Recognition of a bacterial DUF5615 domain by a helical minibinder

A phenylalanine, set on a helix among charged side chains, marked the site on this DUF5615 domain-containing protein where a 68-residue minibinder was modelled. All structures were generated by computer, and the effects on binding were predicted from them rather than measured.

Target sequence: MNFLADENIDRQIVETLRDQGNNVIYIPEINPGINDEKVLEIAKENKAILITSDKDFGELVFRRKLISTGVILIRLHGYSTKRKQIIISDFLSNHSSEIENSFSVITKDNIRIRYRID

Starting binder: QPPLTVEEALIRFFDLLYEGTEESLLEARALYRRVMRRKNSPEVRELFQLAAAIRLDSPAQRELVFGN

The predicted pose of the binder on its target:
Amino acid sequence: MNFLADENIDRQIVETLRDQGNNVIYIPEINPGINDEKVLEIAKENKAILITSDKDFGELVFRRKLISTGVILIRLHGYSTKRKQIIISDFLSNHSSEIENSFSVITKDNIRIRYRID
Amino acid sequence: QPPLTVEEALIRFFDLLYEGTEESLLEARALYRRVMRRKNSPEVRELFQLAAAIRLDSPAQRELVFGN
């Protein structure tokens, strides 16, 4: 799968996704400090699922329907990187067929996946 | 005066969640319940539950909004 990871995603999580055979564009590796509009353009051009932990960006994308390829919003602040890696790896193993064209939110308590509204 | 559409209510709901005080979250609960009484569908329920998942930080906040 193709992912685009925003600067607020731990590098170790990006490396875990790559080790699982995914293509991951990691914003700090190509152009640190780019704005949200450019991030969305890169995601669209690469048919990449956006991964972010920024709830303000996540809310904007959700309300404005700015990306159709897929979004995964990570709400795991305070967890260790190891614990985040386990949770995210498990999520992808169980939901890989559901995350394209969907808005997914991973919290400490649950996972919610909303298929895109037309 | 007409009731808010689901879309208008969702915008207001996000604003109340952003404020994040106990009072604003209880107001969000009242708004959600009003919408659900008028338009009780799984799709509407899922929209508001997802909005809370996007914005809220804790189970205690979710309890204030959804009430159990």
């Amino acid at each position: 799968m193709n992912f685009l990871a925003d600067e607020n995603i731990d590098r170790q999580i990006v490396e875990t996704l790559r080790d699982q055979g995914n293509n991951v564009i990691y914003i700090p590796e190509i152009n640190p400090g780019i704005n949200d509009e450019k991030v969305l353009e890169i995601a669209k051009e690469n048919k990449a699922i956006l991964i972010t932990s920024d709830k303000d960006f996540g809310e904007l994308v959700f309300r404005r329907k700015l990306i159709s390829t897929g979004v995964i919003l990570i709400r795991l602040h305070g967890y260790s990187t190891k614990r985040k890696q386990i949770i995210i790896s498990d999520f992808l193993s169980n939901h890989s067929s559901e995350i394209e064209n969907s808005f997914s939110v991973i919290t400490k308590d649950n996972i919610r996946i909303r298929y895109r509204i037309d | 005066q007409p009731p808010l559409t689901v879309e208008e209510a969702l915008i207001r709901f996000f604003d109340l969640l952003y404020e994040g005080t106990e009072e604003s979250l209880l107001e969000a609960r009242a708004l959600y319940r009003r919408v659900m009484r008028r338009k009780n569908s799984p799709e509407v329920r899922e929209l508001f539950q997802l909005a809370a998942a996007i914005r809220l930080d804790s189970p205690a906040q979710r309890e204030l909004v959804f009430g159990n």

The binder's first and third helices met that phenylalanine, target F62, and the loop after the third helix lay beside target K55 and R75. Each mutant was made from the best design so far, the incumbent, and compared with it.

The first mutant, L10P, was classed as affinity-reducing in the prediction. Leucine and proline alike only grazed target F62. Other binder residues gained contacts, but I54 left target E59 and R55 lost a hydrogen bond to target K55. Proline, lacking an amide hydrogen, may have distorted the first helix.

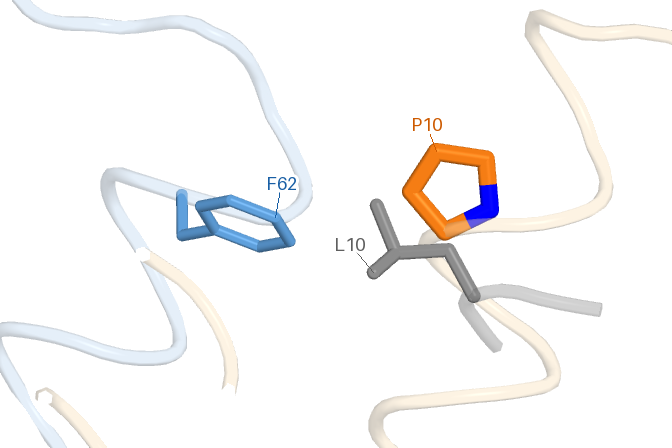
L10P beside target F62, with the old side chain gray, the new one orange and target residues blue. The close-ups each come from a single predicted structure, whose polar contacts are dashed; the text goes by what most predictions agree on, which may be fewer bonds.

Applied to the incumbent, L10M, R55A and D57L were predicted to disfavor binding strongly. No reliable bound arrangement emerged. Binder R55 had formed salt bridges with target D56 and E59, and binder D57 with target K55 and R75. Neither replacement could pair with a charge, though blame could not be apportioned.

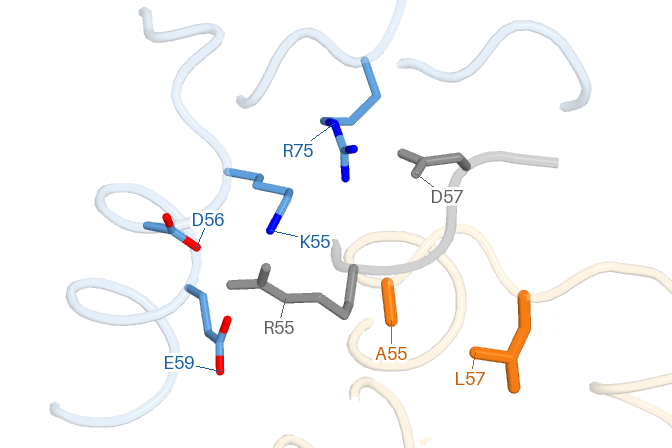
R55A and D57L with target K55, D56, E59 and R75.

Taken on its own, E43D appeared binding-neutral in the model and was not kept. The third-helix glutamate had brushed target R114, and the shorter aspartate made a backbone hydrogen bond to it, with no evident benefit.

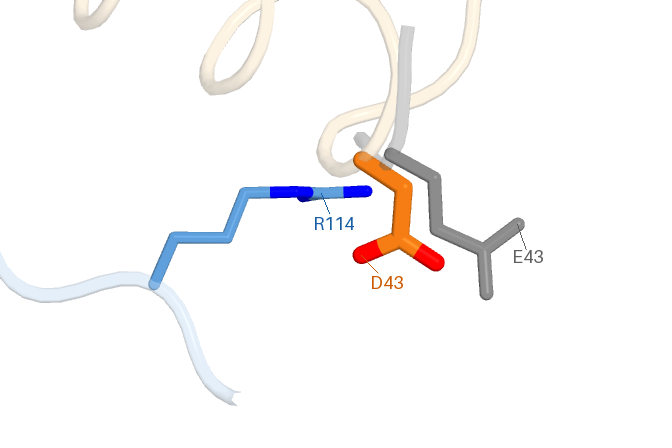
E43D beside target R114.

According to the model, E46D, I54R, D57K and P59A likely diminished binding greatly. The complex could not be modelled with confidence. Binder E46 and P59 had made little contact, but I54 had nestled against target F62, L73 and F103. Arginine brought charge to that oily patch, while lysine at 57 would have faced two positive target residues. Either could have been costly.

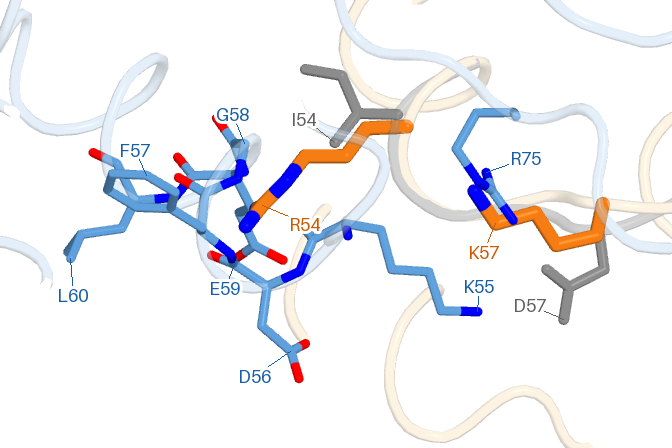
I54R and D57K laid onto the earlier design's pose, with target K55 through L60 and R75.

Relative to the incumbent, L56D weakened the predicted association. The loop leucine's backbone hydrogen bond to target R75 disappeared, as did both salt bridges of neighboring binder D57. An acid near an arginine might seem attractive, but the leucine probably helped hold the loop in position.

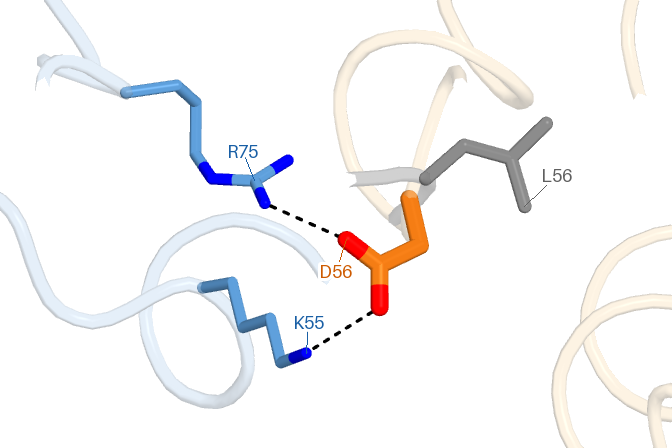
L56D with target K55 and R75.

The mutant combining I11E, F14L, R55A and D57S was classed as lowering predicted affinity. In the first helix, position 11 stayed marginal to target R63, and leucine at 14 retained target F62 and R63 but lost the ring's contact with E59. Alanine at 55 kept only a backbone hydrogen bond, and serine at 57 formed no salt bridges. These losses plausibly added up.

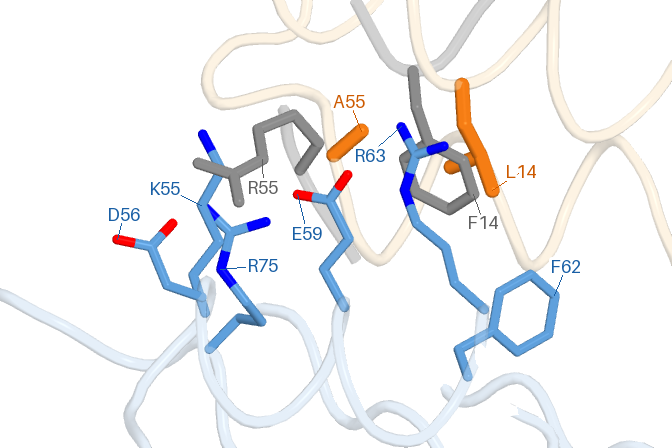
R55A and F14L with target K55, D56, E59, F62, R63 and R75.

Applied together, L50I, I54F and P59R heavily disfavored binding in the model. No dependable placement was found. Binder L50 and I54 had shared target F62 from successive turns of the third helix, so a differently branched chain and a bulky ring may have spoiled the fit. The arginine at 59 was not tested separately.

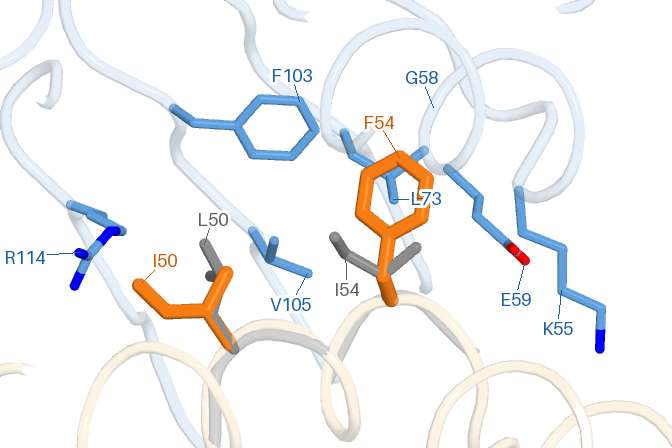
I54F and L50I laid onto the earlier design's pose, with target residues including L73, F103 and V105.

Taken as a set, L10V, F14R and R55L appeared to disfavor modelled binding. Valine at 10 made no lasting contact. Arginine at 14 formed a salt bridge with target E59 but gave up F62 and R63, while leucine at 55 leaned on E59 without the former salt bridges. The new ion pair apparently did not repay the combined losses.

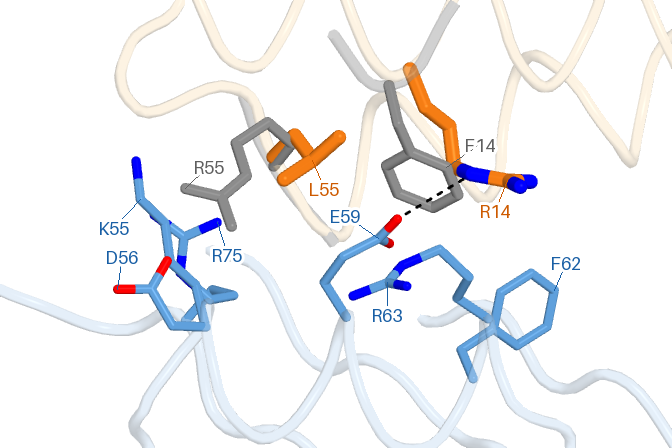
R55L and F14R with target K55, D56, E59, F62, R63 and R75.

By the model's account, Y18K likely enhanced binding, and this mutant became the incumbent. Both side chains merely skimmed target D56 from the first helix, and binder D15 drew near the like-charged target E59. The contacts did not explain the gain, although a positive charge may have suited this acidic edge.

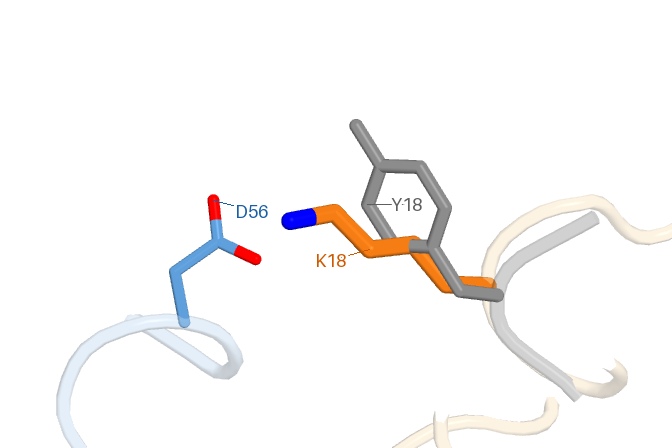
Y18K beside target D56.

Relative to the new incumbent, I11D, F14Q, K18Y and I54N sharply weakened the computed association. The binder found no convincing position. Besides undoing the lysine and replacing an isoleucine that touched target R63, the set made both 14 and 54 polar, probably depriving target F62 of its nonpolar cover.

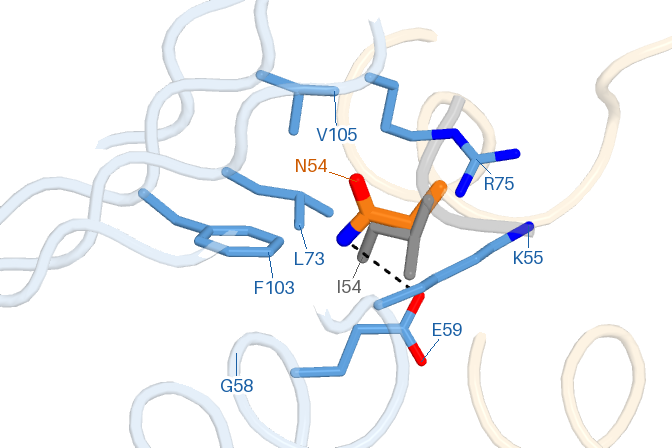
I54N with target residues including E59, L73, F103 and V105.

Mutant L56H fell in the predicted affinity-reducing class. Like aspartate before it, histidine lost the backbone hydrogen bond to target R75. Two unlike replacements thus suggested that leucine supported the loop's shape.

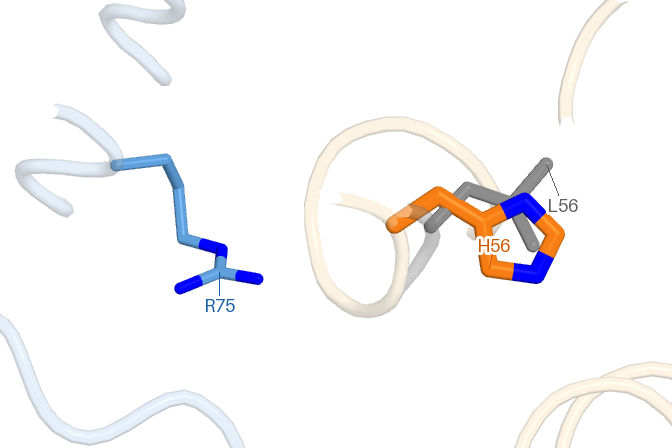
L56H beside target R75.

Applied to the incumbent, I11F, F14Y, K18E and L47P were computed to disfavor binding severely. Tyrosine preserved the contacts of binder F14, but phenylalanine at 11 scarcely reached target R63, and glutamate at 18 sat near the like-charged target E59. Proline at 47 largely surrendered the leucine's hold on target F62 and R114. Repulsion and a disturbed third helix were both plausible causes.

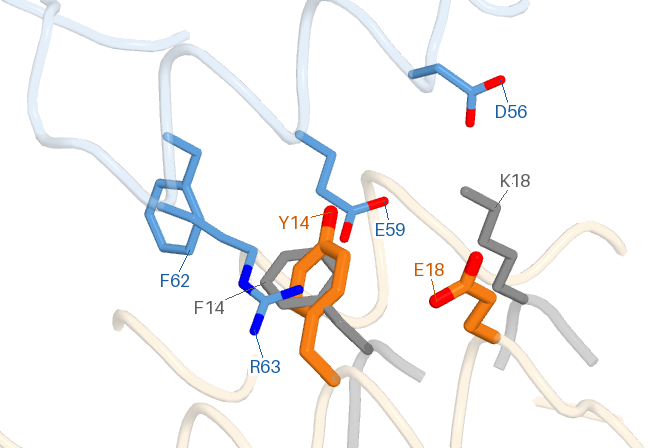
F14Y and K18E with target D56, E59, F62 and R63.

Taken alone, I54L appeared to disfavor predicted binding by a wide margin. Leucine kept all the isoleucine's partners and added target G58, yet binder I11 slipped from target R63 and binder R55 lost contacts with target K55 and E59. Moving the branch point may have shifted the whole binder, which would make shape as important here as hydrophobicity.

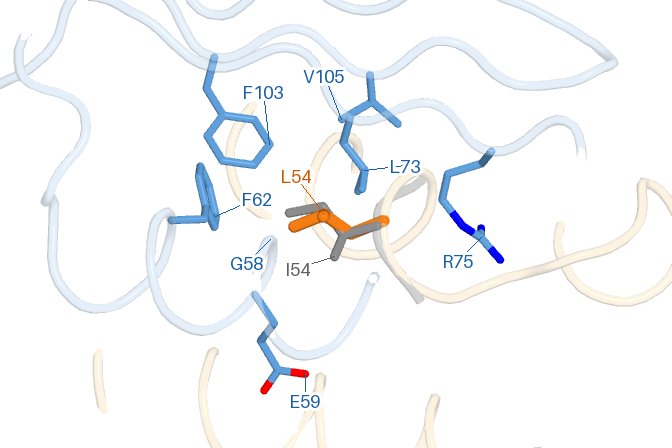
I54L with target G58, E59, F62, L73, R75, F103 and V105.

In the model, E7L, E43P and E46S likely diminished binding. None of the new residues held a steady target contact. Binder E7 and E46 had hardly engaged the target, but the incumbent's E43 had formed a salt bridge with target R114. Its uncompensated loss, or proline in the helix, may have been responsible.

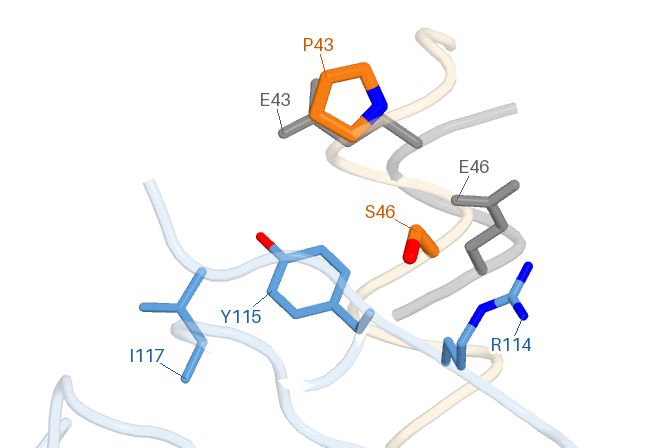
E43P and E46S with target R114, Y115 and I117.

Relative to the incumbent, E43R, L47Q and L50V strengthened the predicted association, and all were carried forward. Contacts at these positions moved from target R114 to Y115. Arginine at 43 lay against that tyrosine, hydrogen-bonded to it and to the backbone of target R116, and formed a salt bridge with target D118. Glutamine at 47 and the smaller valine at 50 each touched target F62 and Y115, with valine also reaching F103. The gain probably reflected this joint rearrangement along the strand.

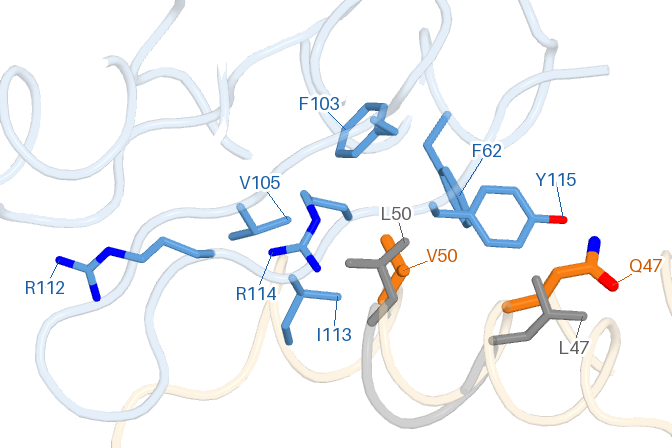
L50V and L47Q with target F62, F103, V105 and R112 through Y115.

The mutant carrying I11D, E46Q, Q49E and R55I was classed as affinity-enhancing by prediction and replaced the incumbent. Aspartate at 11 exchanged nonpolar contact with target R63 for a salt bridge and a backbone hydrogen bond, and binder D15 also paired with R63. Position 46 stayed against target Y115, and 49 remained peripheral to target I113. Isoleucine at 55 gave up the arginine's salt bridges but escaped its repulsion with target K55, making a backbone hydrogen bond there and resting on target E59. No swap could be credited alone, but the arginine was evidently dispensable in this setting.

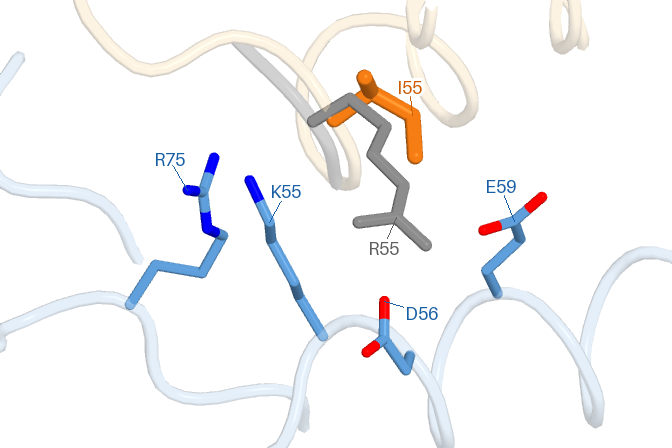
R55I with target K55, D56, E59 and R75.

This mutant was the best overall, with a confidently modelled interface and predicted binding far better than at the start. It carried I11D, Y18K, E43R, E46Q, L47Q, Q49E, L50V and R55I.

Final binder: QPPLTVEEALDRFFDLLKEGTEESLLEARALYRRVMRRKNSPRVRQQFEVAAAIILDSPAQRELVFGN

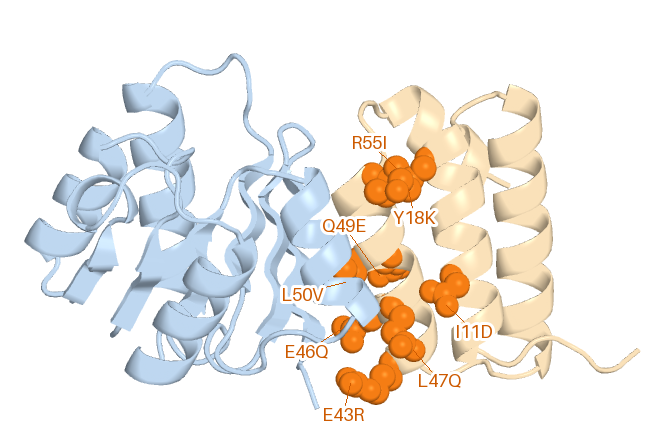
The final complex, with the target pale blue, the binder pale orange and side chains that differ from the start as orange spheres.

The predictions favored a closely fitted nonpolar center around target F62, L73 and F103, supplied by binder F14, V50 and I54. Isoleucine at 54 had the clearest support, since even leucine was costly. In the loop they favored leucine at 56, with its backbone bond to target R75, and an acid at 57 between target K55 and R75. Around the rim they favored acids at binder 11 and 15 for target R63, lysine at 18 for target E59, and arginine at 43 with glutamines at 46 and 47 along target Y115. Of the rim swaps, only the lysine was tested alone. The things to avoid were helical prolines, polar replacements at 14 or 54, a bulky ring at 54, and loop changes that broke the hold on target R75, though much of that evidence came from combined swaps.